User: A histidine on a helix sits amid the binding site on this bacterial DNA-binding protein. How does the starting nanobody meet it?

Target: MADDHAEIEKTFNEAVNMAPAELEKFLDTDDSKRVGWKGEDGDGKGESVGHASGRRIVEIKRTKKADRSDDDYKHMKKVVSYVHRHLAQGGPAKDVEHSDWRYSLMNWGHDPLK

Starting nanobody: EVQLLESGGGEVQPGGSLRLSCAASGFTSSSSVMSWYRQAPGKQREWVSHIYFLDITDYAESVKGRFTISRDNAKNTLYLQMSSLRAEDTAVYYCARFDIRGYVYGRVWGQGTLVTVKP

Predicted complex (target, then binder):
Amino acid sequence: MADDHAEIEKTFNEAVNMAPAELEKFLDTDDSKRVGWKGEDGDGKGESVGHASGRRIVEIKRTKKADRSDDDYKHMKKVVSYVHRHLAQGGPAKDVEHSDWRYSLMNWGHDPLK
Amino acid sequence: EVQLLESGGGEVQPGGSLRLSCAASGFTSSSSVMSWYRQAPGKQREWVSHIYFLDITDYAESVKGRFTISRDNAKNTLYLQMSSLRAEDTAVYYCARFDIRGYVYGRVWGQGTLVTVKP
Repeated sequence: MADDHAEIEKTFNEAVNMAPAELEKFLDTDDSKRVGWKGEDGDGKGESVGHASGRRIVEIKRTKKADRSDDDYKHMKKVVSYVHRHLAQGGPAKDVEHSDWRYSLMNWGHDPLK
Repeated sequence: EVQLLESGGGEVQPGGSLRLSCAASGFTSSSSVMSWYRQAPGKQREWVSHIYFLDITDYAESVKGRFTISRDNAKNTLYLQMSSLRAEDTAVYYCARFDIRGYVYGRVWGQGTLVTVKP
């Protein structure tokens, strides 16, 4: 429904605090590519769920609101849920800046240090 | 001003049930992460449950299947339905709210409500 989309958009824009260019730059880093579940037993040959989400977030942020698909809104909900859950669980006691917790959140468009 | 007020605590026998309430004011609870914590005498405060965006829920292992978190957005109220209560559930129960845009700075606690499960 249109009212559902407006709430999803508002909450998504609050959860995703990285600009598209900022997120794209992070997605090219080794830390971004290293973290997250990759779906294979091997030495990380596939793309992680979080890294793929980051690329999808960039696409959604660059899509006009009127052109966003139902699949875009599905992904936006997943992003909000991920960010909310991992922020509520909290990060490490030390060195948050260089933590896998922070890098995983950044793949989902949220930098907890901003 | 954000305020949280817990109620519904009391004494119950083992196996009994209680429903805790947390009345919220000063914010809209439906878009916040809200939580229950508890603190038993002589112990550290421990996490019990979270409710997230779209009412997705999560529970501590010790309470799964016995406790249910929910909220009523029209009343701006968080609930914890507790069943199959045990002596080890005796604690002061706290409601909490997190602001996701400043999670370190946005945590607000209620004053707590005492739950006593008699042996």

Model: Every structure and outcome here is computed, and none comes from a binding measurement. Numbering runs sequentially along each chain, without an antibody scheme. That histidine, target His84, touches binder Val33 in CDR1 and Ile100 in CDR3. Nearby, binder Tyr52 rests on target Arg85, while binder His50 and Phe98 meet target Ala88.

User: What does p.Phe53Pro do in CDR2?

Model: It ranks better and becomes the parent sequence. Phenylalanine lies against target Ile8, Thr11 and Val80; proline keeps Thr11 and reaches His84. Binder Leu54 gains target Glu7, Ile8 and Val80, so the smaller ring may let its neighbour settle in.

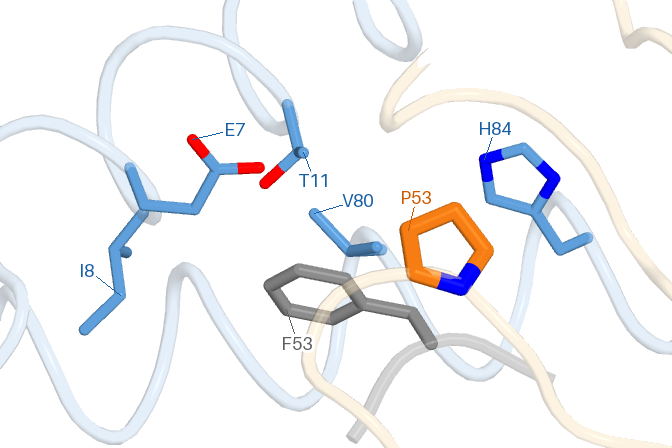
The p.Phe53Pro substitution, old side chain gray and new orange, with target Glu7, Ile8, Thr11, Val80 and His84 in blue. Each close-up shows one of several predicted models, with close polar atoms joined by dashes; a bond that most other predictions lack is treated as absent in the text.

User: And p.Ile100Val in CDR3?

Model: This variant comes out ahead in the prediction and is kept. Isoleucine touches target Ala15, His84, Leu87 and His110, whereas the shorter valine meets Glu14 and His84. These contacts do not explain the gain.

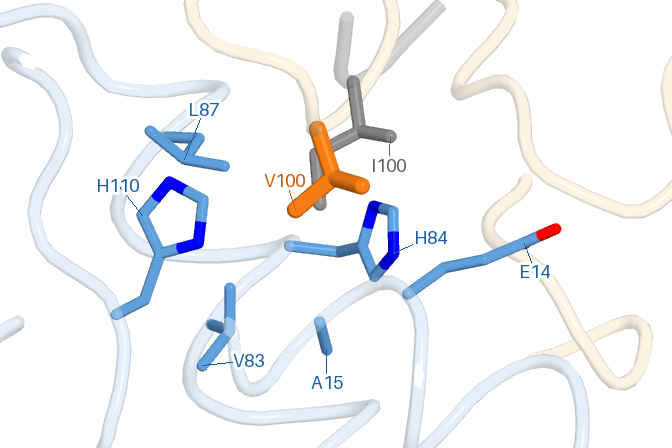
The p.Ile100Val substitution near target Glu14, Ala15, His84 and Leu87.

User: How about p.Ile56Thr, p.Arg101Asn and p.Gly102Arg together?

Model: They rank far better, and all carry forward. In CDR3, Arg101 has no stable partner, but Asn101 hydrogen-bonds to target Asn17 and the Glu14 backbone. Binder position 56 trades target Ser81 for a graze of Arg85, and position 102 stays unengaged. The short amide plausibly suits this polar patch, though the pose shifts and no substitution can be credited alone.

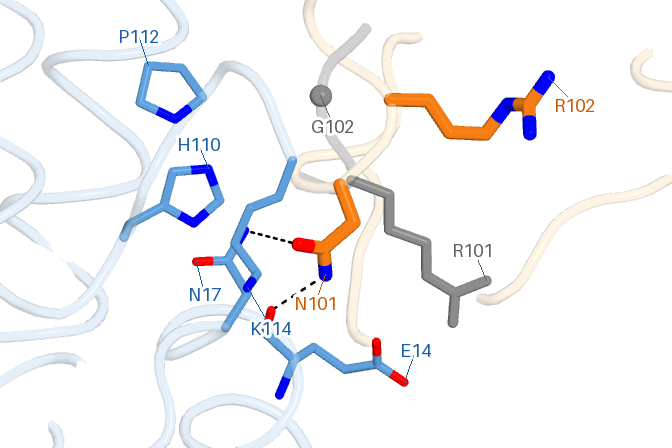
The p.Arg101Asn and p.Gly102Arg substitutions with target Glu14, Asn17 and His110.

User: What happens with p.Ser30Lys, p.Leu54Ser and p.Thr56Asp?

Model: The variant ranks far worse, so the parent sequence stands. Binder position 30 lets go of target Lys10, and Ser54 loses leucine's contacts with target Glu7, Ile8, Thr11 and Val80. In the shifted pose, binder Asp56 forms a salt bridge with target Lys77, apparently too little compensation.

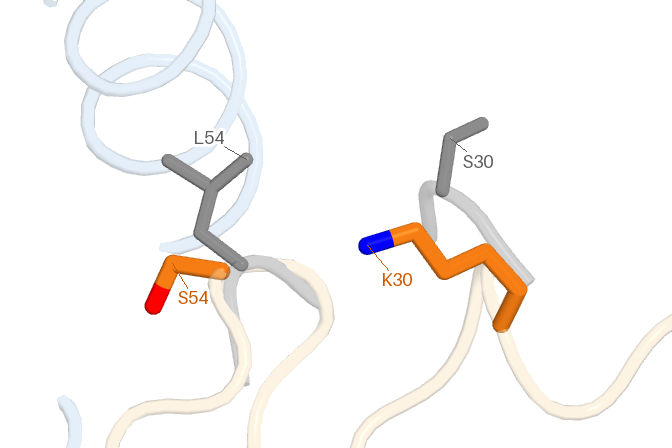
The p.Leu54Ser and p.Ser30Lys substitutions, with the old binder laid onto the new pose.

User: What about p.Tyr103Glu in CDR3?

Model: It is predicted to bind far more weakly and is dropped. Tyrosine nestles against target Leu87, Gly90, Trp101 and Pro112 and hydrogen-bonds to the Gly91 backbone. Glutamate holds none of these, probably because a charged chain cannot replace a broad ring on this largely nonpolar surface.

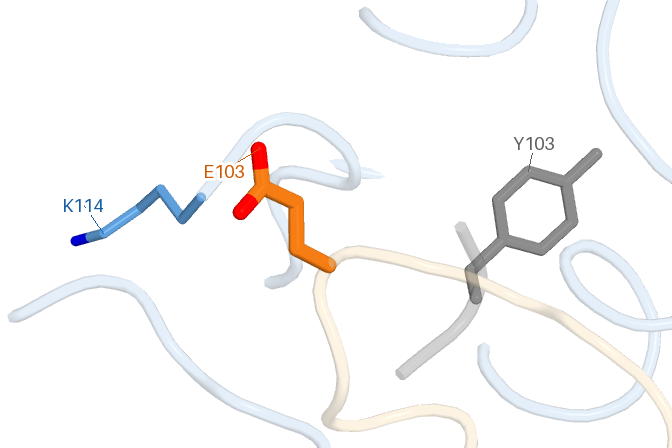
The p.Tyr103Glu substitution and target Lys114, with the old binder laid onto the new pose.

User: How do p.His50Phe, p.Phe98Val and p.Asn101Leu fare?

Model: They come out far behind in the prediction and are not kept. Binder positions 50 and 98 still reach target Ala88, but Val98 loses target Leu87 and the pose moves. Binder Leu101 touches target Glu14 without asparagine's hydrogen bonds. Either loss could contribute.

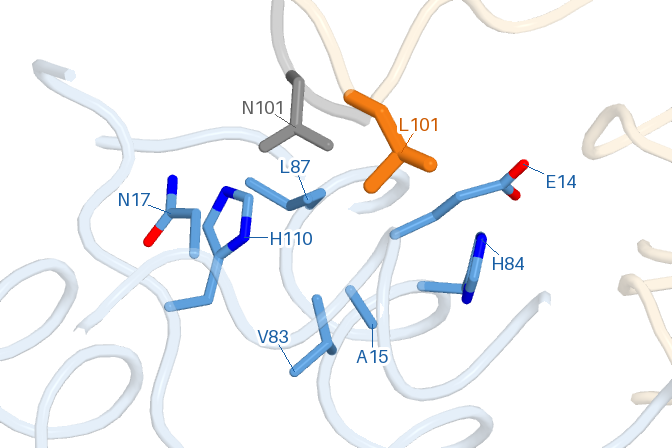
The p.Asn101Leu substitution near target Glu14, Ala15 and Asn17.

User: What does p.Tyr52Leu change?

Model: It ranks far worse than the parent sequence. This CDR2 tyrosine lies against target His84 and Arg85, both flat-ended side chains that suit an aromatic partner. Leucine may fit them poorly, but the variant has no reliable placement to inspect.

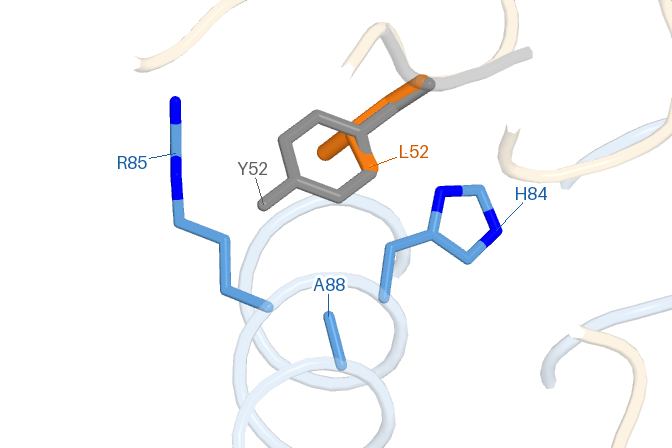
The p.Tyr52Leu variant laid onto the earlier pose, with target His84, Arg85 and Ala88.

User: And p.Leu54Lys?

Model: Predicted binding is far weaker, so leucine stays. It covers target Glu7, Ile8, Thr11 and Val80, and placing a charge against the nonpolar part of that patch is probably costly. Where the lysine variant sits is uncertain.

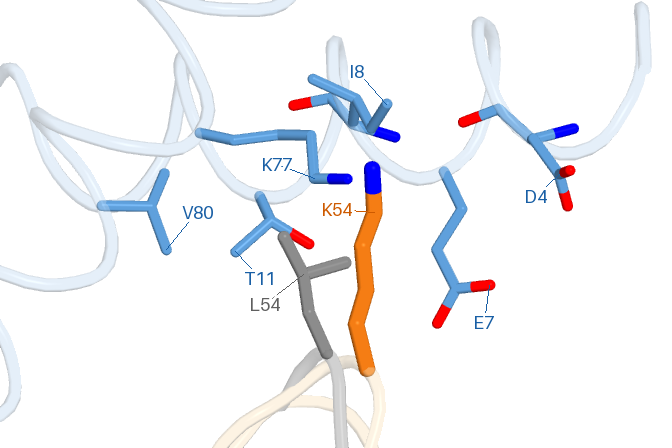
The p.Leu54Lys variant laid onto the earlier pose, with target Glu7, Ile8, Thr11 and Val80.

User: What about p.Val33Tyr with p.Val100Arg?

Model: The pair ranks far worse and is set aside. Binder Val33 only brushes target His84, while binder Val100 touches target Leu87 and makes a backbone hydrogen bond to His110. The larger replacements may crowd the interface, though no dependable pose shows how.

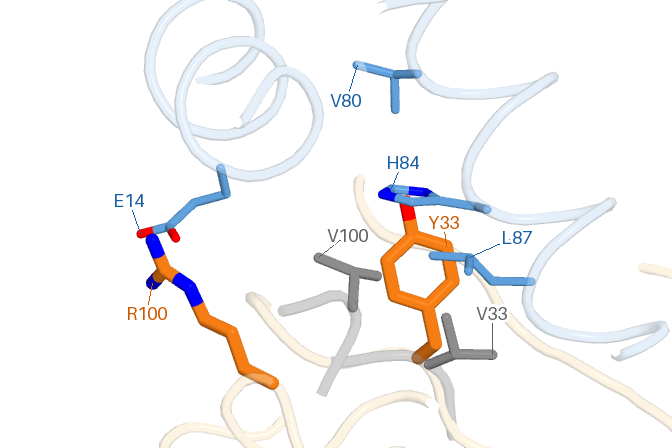
The p.Val100Arg and p.Val33Tyr variant laid onto the earlier pose, with target Glu14, Val80, His84 and Leu87.

User: How does p.Phe98Leu with p.Val100Ile compare?

Model: It is predicted to bind more tightly and becomes the parent sequence. In CDR3, Leu98 keeps target Leu87 but releases Ala88. Binder Ile100 retains valine's contacts and adds target Ala15 and His84. Since valine ranks better in the earlier setting, either the preference depends on its surroundings or Leu98 supplies the gain.

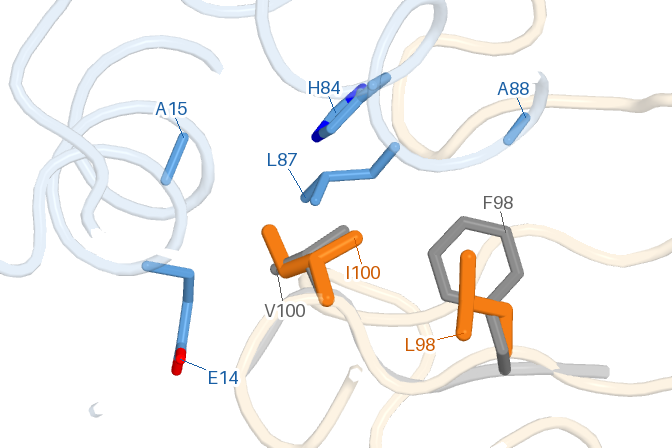
The p.Val100Ile and p.Phe98Leu substitutions with target Ala15, His84, Leu87 and Ala88.

User: And p.Tyr52Leu combined with p.Tyr103Ser?

Model: This variant falls far behind in the prediction, and both tyrosines stay. It removes one ring from target His84 and Arg85 and another from the surface around target Trp101. No trustworthy pose emerges, so the new contacts are unknown.

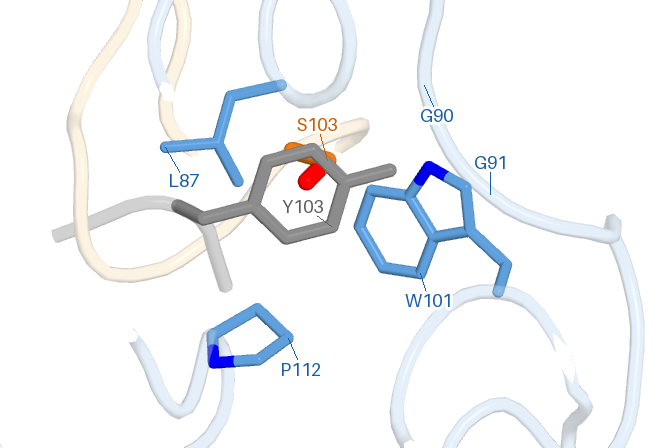
The p.Tyr103Ser substitution laid onto the earlier pose, with target Leu87, Trp101 and Pro112.

User: What does p.Tyr103Ser do alone?

Model: It ranks worse and is not adopted. Serine still touches target Leu87 but loses Gly90, Trp101, Pro112 and the hydrogen bond to Gly91. A hydroxyl without the ring seems unable to span this surface.

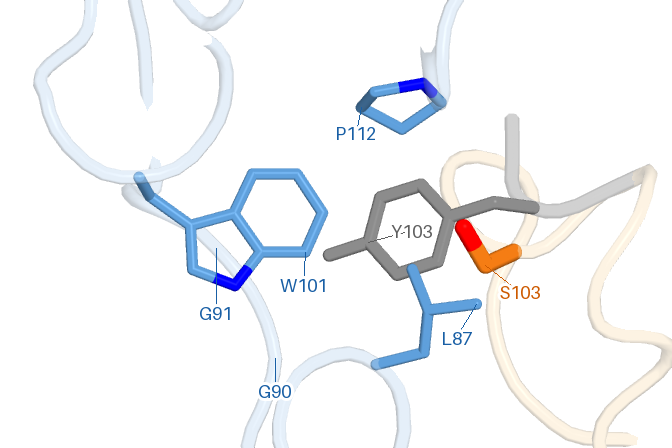
The p.Tyr103Ser substitution with target Leu87, Gly90, Gly91, Trp101 and Pro112.

User: And p.Val33Tyr alone?

Model: It ranks far worse than the parent sequence. Valine skims target His84 and Ala88, whereas tyrosine presses on Val80 and His84. The nanobody shifts, and its Ser30, Ser31 and His50 lose target Lys10, Glu14 and Ala88, respectively. Added bulk here appears to cost contacts elsewhere.

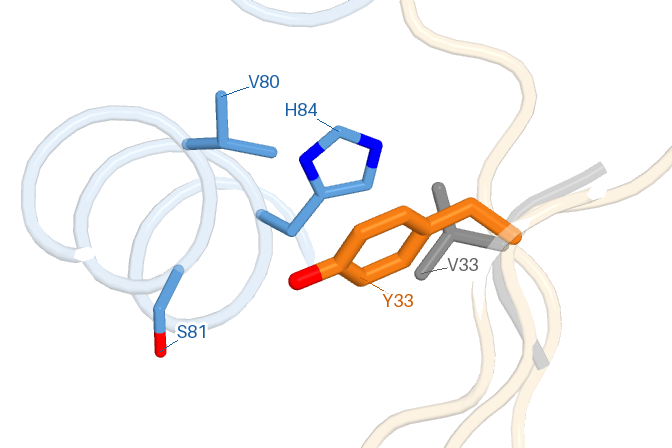
The p.Val33Tyr substitution near target Val80, Ser81 and His84, with the old binder laid onto the new pose.

User: What follows from p.Tyr52Arg and p.Leu98Arg?

Model: The variant is predicted to bind far more weakly and is discarded. It docks differently: binder Arg52 hydrogen-bonds to the backbone of target Gly90 and Pro92 instead of covering His84 and Arg85. Binder Arg98 loses target Leu87 and finds no lasting partner.

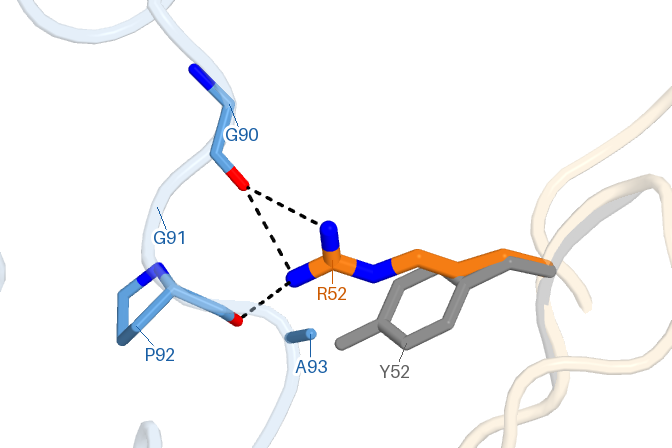
The p.Tyr52Arg substitution near target Gly90 and Pro92, with the old binder laid onto the new pose.

User: How does p.Tyr103Thr fare?

Model: It comes out far behind in the prediction, leaving tyrosine in place. Threonine merely grazes target Pro112, and binder Asn101 loses its hydrogen bond to target Asn17. This again suggests a need for the ring, though why threonine costs more than serine is unclear.

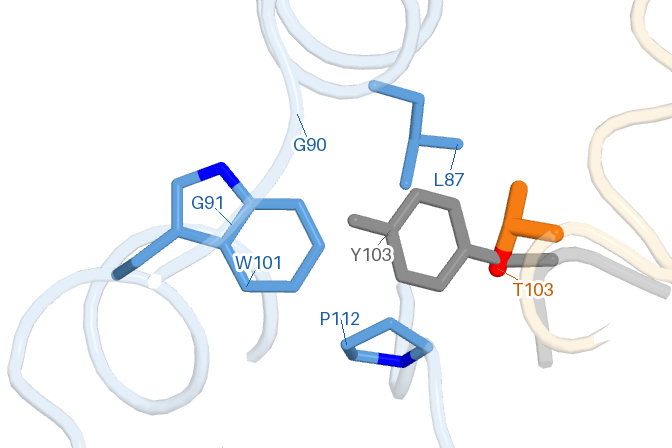
The p.Tyr103Thr substitution with target Leu87, Gly91, Trp101 and Pro112.

User: What about p.Val33Ile with p.Leu54Trp?

Model: They rank far worse and are not carried forward. Binder Ile33 leans on target Thr11 and His84, while binder Trp54 keeps target Val80 but trades Glu7 and Thr11 for Ile8 and Lys77. The pose shifts, detaching binder Ser30, Ser31 and His50. Extra size at either position could be responsible.

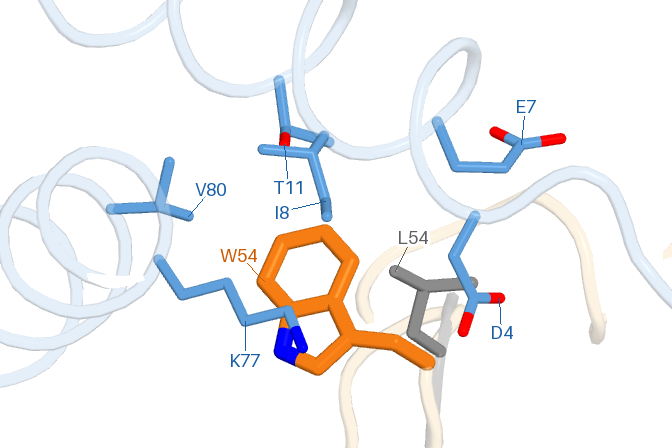
The p.Leu54Trp substitution near target Ile8, Lys77 and Val80, with the old binder laid onto the new pose.

User: Which design ranks best overall?

Model: The one carrying p.Phe53Pro, p.Ile56Thr, p.Phe98Leu, p.Arg101Asn and p.Gly102Arg, with position 100 back at isoleucine. It ranks far better than the start, and its interface is predicted with confidence.

Its sequence: EVQLLESGGGEVQPGGSLRLSCAASGFTSSSSVMSWYRQAPGKQREWVSHIYPLDTTDYAESVKGRFTISRDNAKNTLYLQMSSLRAEDTAVYYCARLDINRYVYGRVWGQGTLVTVKP

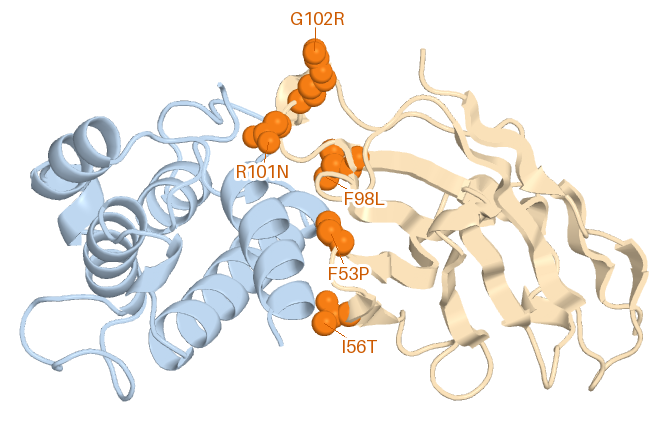
The whole complex, target pale blue and binder pale orange, with side chains that differ from the start as orange spheres.

User: What does this target want from a binder?

Model: The predictions favor tyrosine at binder position 52, against target His84 and Arg85, and at 103, against target Leu87, Trp101 and Pro112. They favor medium aliphatic side chains too: binder Leu54 on target Thr11 and Val80, and binder Leu98 and Ile100 around target Leu87. Compact residues suit binder positions 33 and 53 beside target His84. At binder position 101, asparagine supplies hydrogen bonds to target Glu14 and Asn17, although its support, like that for Leu98, comes only from combined substitutions.

The predictions argue against removing either tyrosine ring, putting lysine at 54 or adding bulk at 33, where a new local contact can come at the expense of the wider fit.